The target was cytochrome c from Gammaproteobacteria.

Target sequence: MSDKALILMLFTLISTATPNSYAAPHSLPDSLGLQVYQQNCSVCHGQNAEGAENWKIQNGYGELPAPPHNEEGHTWRHSDNMLQRMIKQGWRDPFNKTKRLTMPAFENALNPKEIDAVIAYMKTFWSPVQVDYQKKENLRR

Starting nanobody, numbered sequentially along the chain: QLQLVESGGGLVQAGGSMRLSCAASRNIENFAMGWHRQAPGKQRELVAKIDVDVTTYADSVKGRFTISRDNTKNTVYLQMNSLKVEDTAVYYCAAFDHAMWEEYWGQGTQVTVSS

A model of the two together, with the target as the first chain:
């Protein structure tokens, strides 16, 4: 990320640096994507997109905790179309015994502009190699 | 409708290896694929699953079992190494349709590990 993101951290001084105890800041000026992420995604995926604790360890129902959306996860492997579908329709861990959505559907809470914005925000966490990989997935799908 | 047919099961000695195959009746690119097993008197359990490139394994098989897929052949594999008597079960191939949240199951193949 550019040094400009660090300057934004100082601008949010009134927020008591809510991020708070999470080490290196990842923030941008008041973007729609950042706002959507903080309001809808961070409770499960973490303030810095680091995912839930033990995200690689499934429970007894075959369900994983929320994965990272940063470079440590696998979000960057999905095309834009796939990410849009997952956010709109939600996600169910394959073969989970509960048959519940393990990520809720957002199509009734977020409009397409907000969905596109949060996807763009998540991309700011990815390395150049990962961004390039994802661009190629967009050509496939 | 998706049909799944397992093959490759049989009798193997403990410490040995075996590879299971699952042939799908049509393209499986958009499915998550999985191997489950059911030992006598026990509930069926997920052994391994693969969704695109992401694999997940039961703790009891990590480091010994590997799931893989070949979309050009509509086939999913389970490579089982360092087999234990506890691995004795009927192994089922399964597909999960992300669009419809539906599951499709094979008939199963018996794997018996003898000491």
């Amino acid at each position: 990320m550019s040094d400009k993101a660090l300057i934004l951290m100082l601008f949010t001084l009134i927020s008591t640096a809510t991020p708070n105890s999470y080490a290196a800041p990842h923030s941008l000026p008041d973007s729609l994507g950042l706002q959507v992420y903080q309001q809808n995604c961070s409770v499960c995926h973490g303030q810095n997109a680091e995912g839930a604790e033990n995200w690689k360890i499934q429970n007894g129902y075959g369900e994983l905790p929320a994965p990272p959306h940063n470079e440590e996860g696998h979000t960057w492997r999905h095309s834009d179309n796939m990410l849009q579908r997952m956010i709109k329709q939600g996600w169910r861990d394959p073969f989970n015994k509960t048959k519940r959505l393990t990520m809720p559907a957002f199509e009734n809470a977020l409009n397409p502009k907000e969905i596109d914005a949060v996807i763009a925000y998540m991309k700011t966490f990815w390395s150049p190699v990962q961004v390039d990989y994802q661009k190629k997935e967009n050509l496939r799908r | 409708q998706l049909q799944l047919v397992e093959s490759g099961g049989g009798l193997v000695q403990a410490g040995g290896s075996m590879r299971l195959s699952c042939a799908a009746s049509r393209n499986i690119e958009n499915f998550a694929m999985g191997w489950h097993r059911q030992a006598p008197g026990k509930q069926r359990e997920l052994v391994a699953k693969i969704d695109v490139d992401v694999t997940t394994y039961a703790d009891s098989v990590k480091g010994r079992f590997t799931i893989s897929r070949d979309n050009t052949k509509n086939t999913v594999y389970l490579q089982m190494n360092s087999l234990k008597v506890e691995d004795t079960a009927v192994y089922y191939c399964a597909a999960f349709d992300h669009a419809m949240w539906e599951e499709y199951w094979g008939q199963g193949t018996q794997v018996t590990v003898s000491s």

All structures and outcomes described here were predicted rather than measured, so real binding may differ.

The first mutant, V54S, was expected to be a weaker binder than the starting nanobody. V54, in CDR2, rested against H74 of the target, and with serine in its place the nanobody could no longer be positioned with confidence. Serine is smaller than valine and offers a hydroxyl where valine has two methyl groups, so the likely cost was the loss of a nonpolar surface against the histidine ring. The starting design remained the parent.

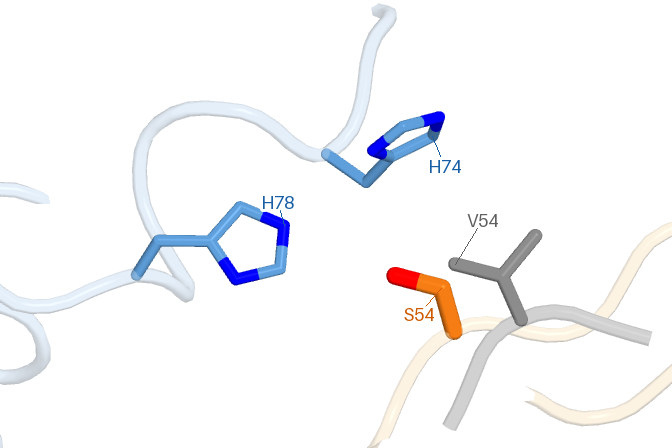
V54S beside target H74 and H78, with the old side chain in gray, the new one in orange and target residues in blue. Here and below, any dashes link polar atoms that lie close in one sampled model; only those that persist from model to model count as bonds in the text.

M100D, in CDR3, was predicted to be beneficial. Neither the methionine nor the aspartate kept up a contact with the target, so the position itself offered no direct explanation. Nearby, however, binder H98 gained a hydrogen bond to target W91, a residue it already lay against. Replacing a greasy side chain with one that is comfortable in water may have let the loop settle a little differently. M100D was carried forward into the new parent.

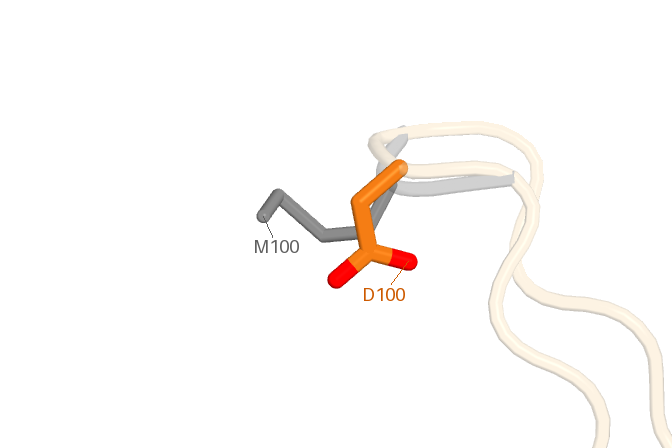
M100D, with the old binder laid onto the new pose and no target residue close enough to be drawn.

The CDR2 mutation Y57H was predicted to be neutral. The tyrosine had only grazed target Q58, and the histidine found no consistent partner. With so little contact to lose, exchanging one polar ring for a smaller one apparently mattered little, and the parent kept Y57.

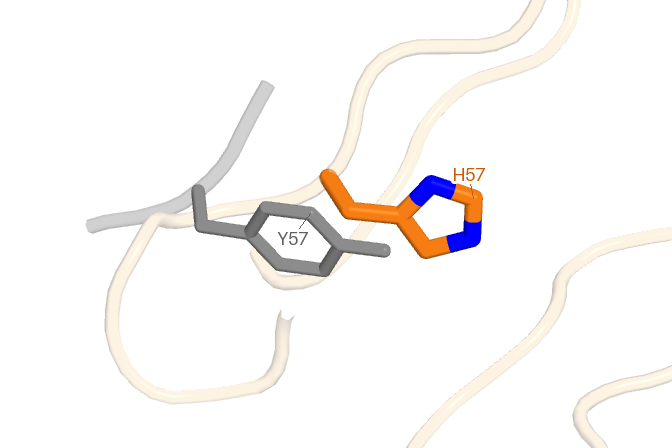
Y57H, with no target residue near enough to be shown.

E103L, in CDR3, was predicted to boost binding. The glutamate had formed a salt bridge with target R92 while leaning on target F95. Leucine gave up the salt bridge and kept the contact with F95, and the nanobody shifted on the target. In the new pose, binder N30 hydrogen-bonded to the backbone of target R77, binder H36 did the same with the backbone of F95, and binder A32 moved from target P94 to F95. In exchange, binder K49 lost its hydrogen bond to the P94 backbone and binder F96 came away from R92.

A hydrocarbon side chain is a more natural neighbor for a phenyl ring than a carboxylate is, and that may have outweighed the lost ion pair. Because several contacts changed together, though, the predicted gain could not be assigned to any one of them. The parent now carried M100D/E103L.

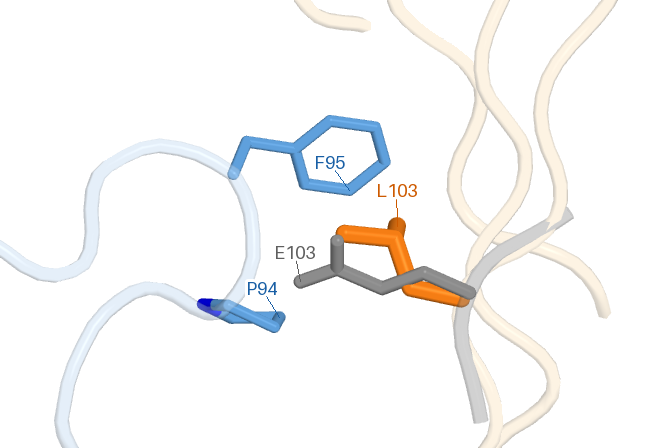
E103L with target P94 and F95, the old binder superimposed on the new pose.

V52N, in CDR2, was strongly disfavored by the calculation. In the parent, V52 was nestled against H74 and R77, both in a helical part of the target, whereas the asparagine mutant had no reliable binding mode. A histidine ring and the methylene groups of an arginine can both provide surfaces for a nonpolar side chain. Asparagine is close to valine in size, which suggested that its polar amide or its different shape was the trouble. The valine stayed.

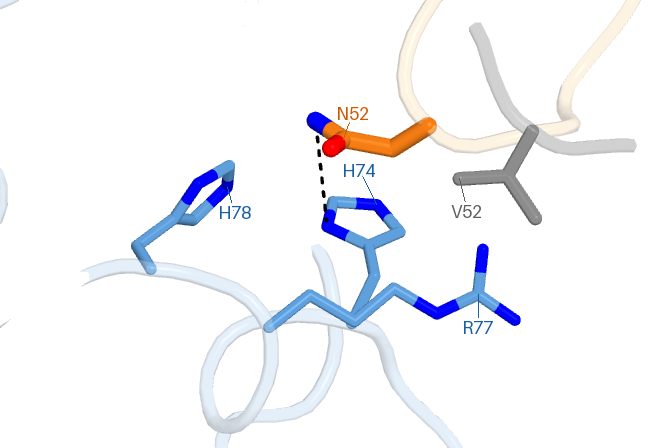
V52N alongside target H74, R77 and H78.

At the neighboring CDR2 position, D51E was expected to leave binding about the same. The aspartate made only glancing contact with target H74, and the longer glutamate brushed both H74 and H78. An extra methylene thus brought the same charge within reach of a second histidine, seemingly without engaging either one firmly. The mutation was not kept.

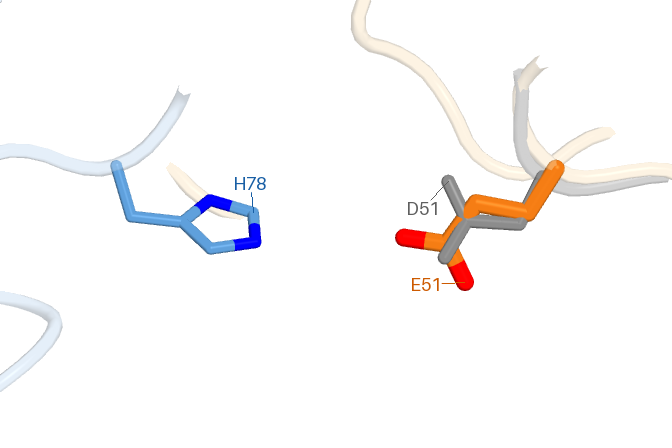
D51E next to target H78.

V52Q was predicted to diminish binding sharply. Where the valine had sat against target H74 and R77, glutamine left the model unable to settle on a complex. The longer, more flexible amide failed much as asparagine had, adding to the impression that this spot suited a compact, branched, nonpolar side chain. The parent was unchanged.

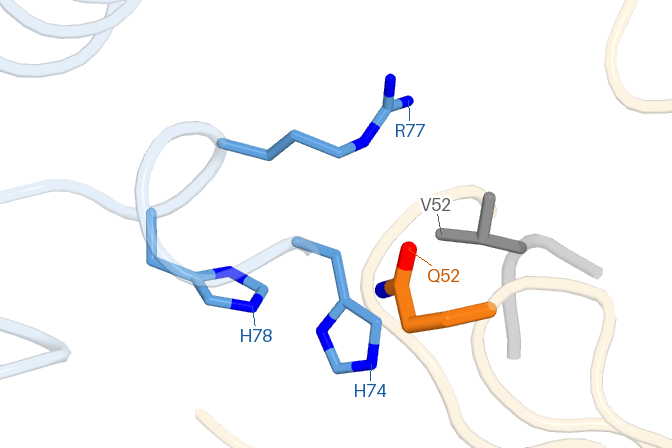
V52Q with H74, R77 and H78 of the target.

Back in CDR3, D100Y was neither favored nor disfavored by the calculation. In the parent's pose the aspartate just reached target R141, and the tyrosine skimmed both R140 and R141 at the target's C-terminal end. Arginine can pair with a carboxylate or stack on an aromatic ring, but these contacts were probably too marginal for the choice to count. D100 was retained.

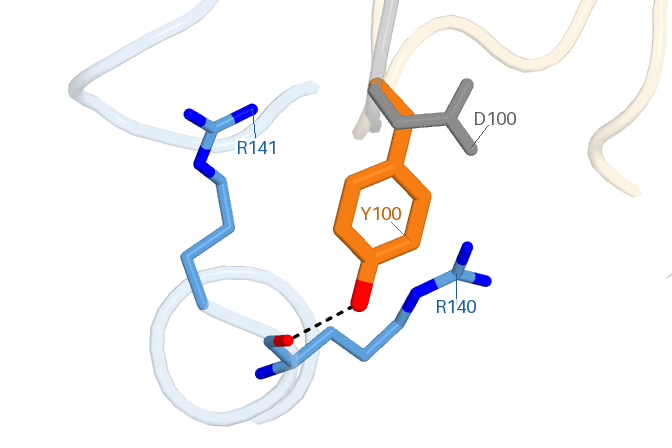
D100Y near target R140 and R141.

The D51Y mutant was expected to be a stronger binder than the parent. Whereas the aspartate had scarcely reached target H74, the tyrosine lay against both H74 and H78. Its broad ring presumably supplied a surface for the two imidazoles that neither aspartate nor glutamate could offer. Since the extra length of glutamate had been neutral, ring shape and bulk seemed more important than reach alone. The mutation was kept, making the parent D51Y/M100D/E103L.

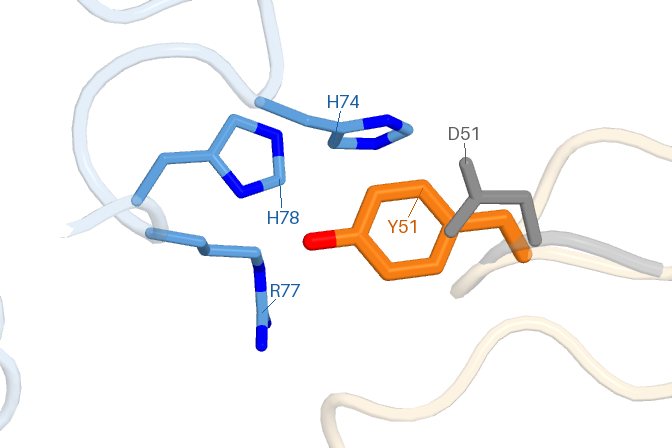
D51Y among target H74, R77 and H78.

H98L, in CDR3, was predicted to be deleterious. The histidine was in contact with target H78, M82 and W91, and the leucine touched the same residues, so the contacts did not explain the result. A flat ring capable of hydrogen bonding may fit this partly aromatic patch better than a branched aliphatic group does, but that was conjecture. The parent kept H98.

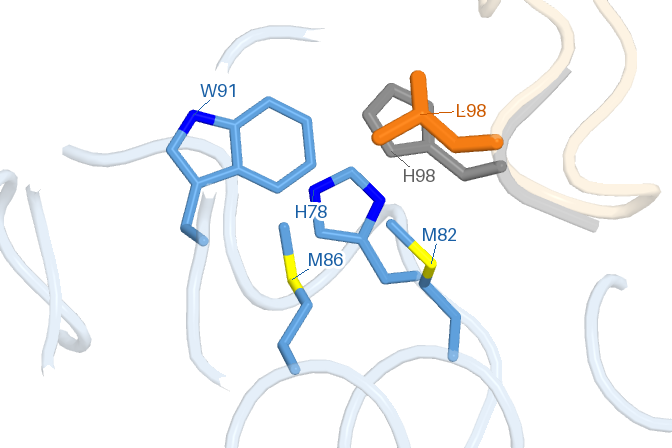
H98L with target H78, M82, M86 and W91.

V52G was expected to give a much weaker binder. With the side chain gone, position 52 kept only a faint contact with target H74 and R77, and the adjacent binder residue D53 lost its hydrogen bond to H74. Binder Y51 gained a hydrogen bond to target H78 and binder H98 picked up a contact with target M86, but these did not compensate. Glycine may also have loosened the CDR2 backbone. The simplest reading of the asparagine, glutamine and glycine mutants together was that each removed the snug nonpolar fit of the valine, which again stayed in place.

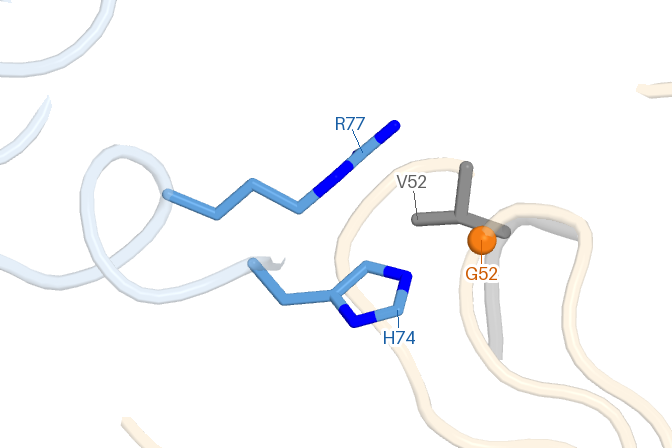
V52G opposite target H74 and R77.

In CDR1, N30W was heavily disfavored by the calculation. The asparagine had hydrogen-bonded to the backbone of target R77. The tryptophan instead lay against target Y133 and formed a hydrogen bond with it, while over in CDR2, binder Y51 lost its contact with target H78. The indole had therefore found a partner of its own, but apparently at the price of more valuable interactions around R77 and H78. N30 was retained.

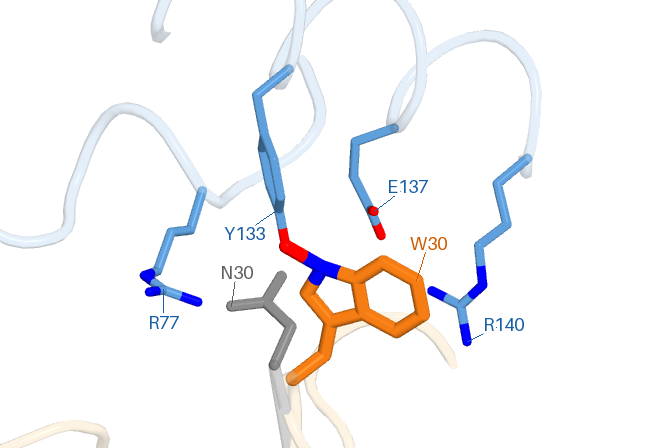
N30W with target R77, Y133, E137 and R140.

The CDR2 mutation D53T was predicted to be severely deleterious. In the parent, the aspartate formed a salt bridge with target K56 and a hydrogen bond with target H74; with threonine, no dependable placement of the nanobody emerged. Threonine can make hydrogen bonds, but it is uncharged and its hydroxyl sits closer to the backbone, so it probably could not serve both partners as the carboxylate had. The mutation was dropped.

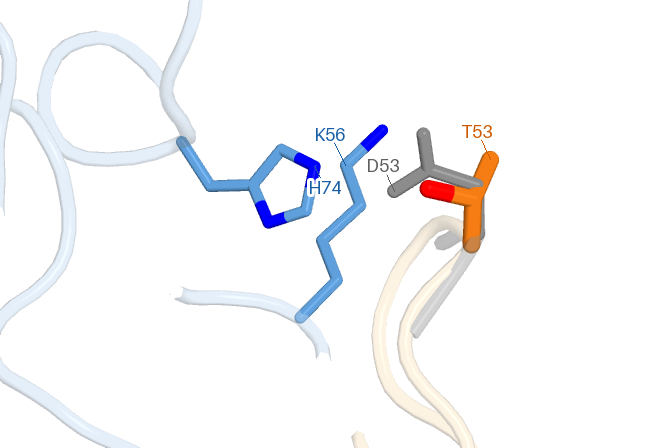
D53T with target K56 and H74, the mutant laid onto the parent's pose.

A94Y, at the base of CDR3, was predicted to diminish binding greatly. The alanine's methyl group touched target F95, and the tyrosine mutant could not be modelled on the target with any certainty. Several other binder side chains were already gathered around F95, so a large ring most likely took up the room that the phenylalanine needed. The parent kept its alanine.

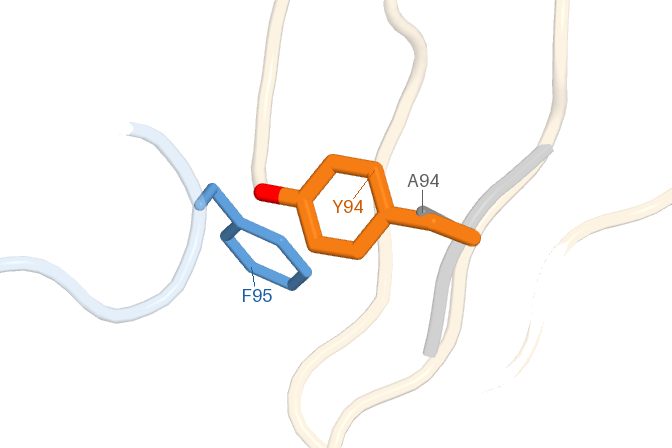
A94Y with target F95, the mutant superimposed on the parent's pose.

The calculation strongly disfavored Y51Q. The tyrosine had spanned target H74 and H78, and with glutamine the position of the nanobody became uncertain. A flexible amide presumably made a poor substitute for a broad, rigid ring against the two histidines. The contacts did not show why the pose was lost with glutamine when it had survived with aspartate or glutamate. Y51 stayed.

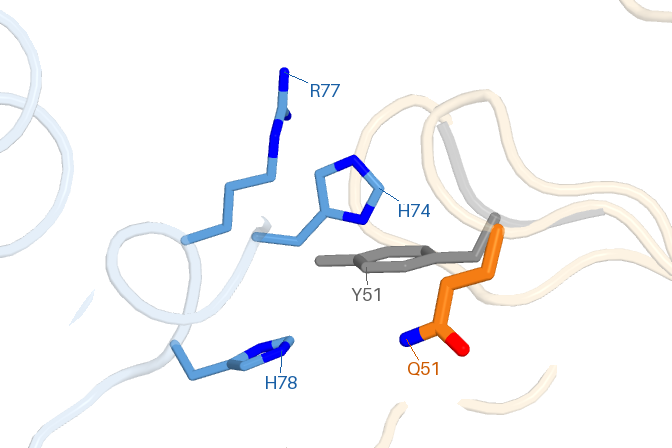
Y51Q with target H74, R77 and H78, the mutant placed onto the parent's pose.

Y51H was expected to be a weaker binder than the parent. The histidine remained near target H74 and H78 but touched them only lightly, where the tyrosine had made full contact. The predicted penalty was milder than with glutamine, consistent with a smaller ring preserving part of the fit. Across the side chains tried at position 51, the large aromatic surface of tyrosine appeared to match the two histidines best, and it was retained.

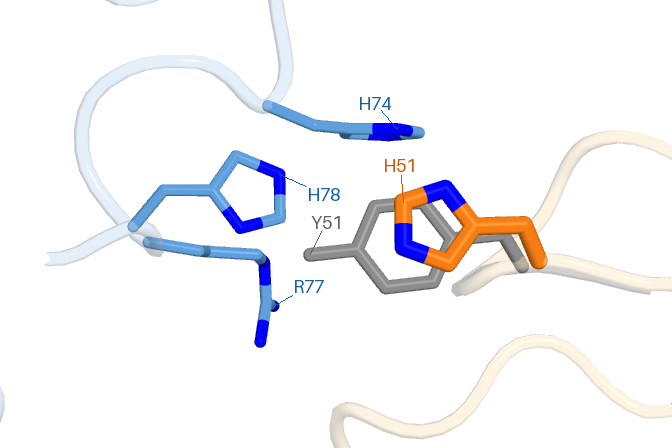
Y51H beside target H74, R77 and H78.

The best design of the series was D51Y/M100D/E103L, which was expected to be a far stronger binder than the starting nanobody and had a confidently predicted interface.

Final sequence: QLQLVESGGGLVQAGGSMRLSCAASRNIENFAMGWHRQAPGKQRELVAKIYVDVTTYADSVKGRFTISRDNTKNTVYLQMNSLKVEDTAVYYCAAFDHADWELYWGQGTQVTVSS

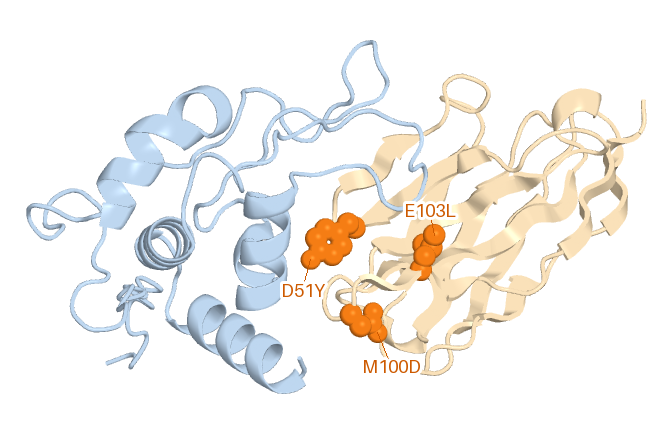
The whole final complex, with the target in pale blue, the binder in pale orange and the side chains that differ from the start as orange spheres.

Taken together, the predictions favored a binder that enclosed target F95 in a largely nonpolar pocket with enough room for its ring. Binder A32, H36, L46, K49, A94, F96 and L103 lined that pocket, with H36 also bonding to the F95 backbone and K49 pairing with target D93. Leucine was preferred to glutamate at position 103 despite the loss of a salt bridge, and the small alanine was much preferred to tyrosine at position 94.

Around target H74, R77 and H78, the predictions favored a specific run of CDR2 side chains: a large aromatic at 51, a compact hydrophobe at 52 and a carboxylate at 53 that also reached target K56. Binder N30 supported this region through its hydrogen bond to the R77 backbone. Valine was preferred to serine at 54, although that comparison was made in the starting pose, and in the final complex V54 lay against target W55, K56 and L64. In CDR3, H98 and W101 covered the patch around target M82 and W91, with histidine preferred to leucine at 98 and W101 left untested.

The modelled interface was more tolerant at its margins, where binder position 57 accepted histidine and position 100 did about as well with tyrosine as with the aspartate that had improved on methionine. The changes to avoid, by these predictions, were polar residues or glycine at 52, a smaller side chain in place of Y51, loss of the carboxylate at 53, and bulky rings at 30 or 94.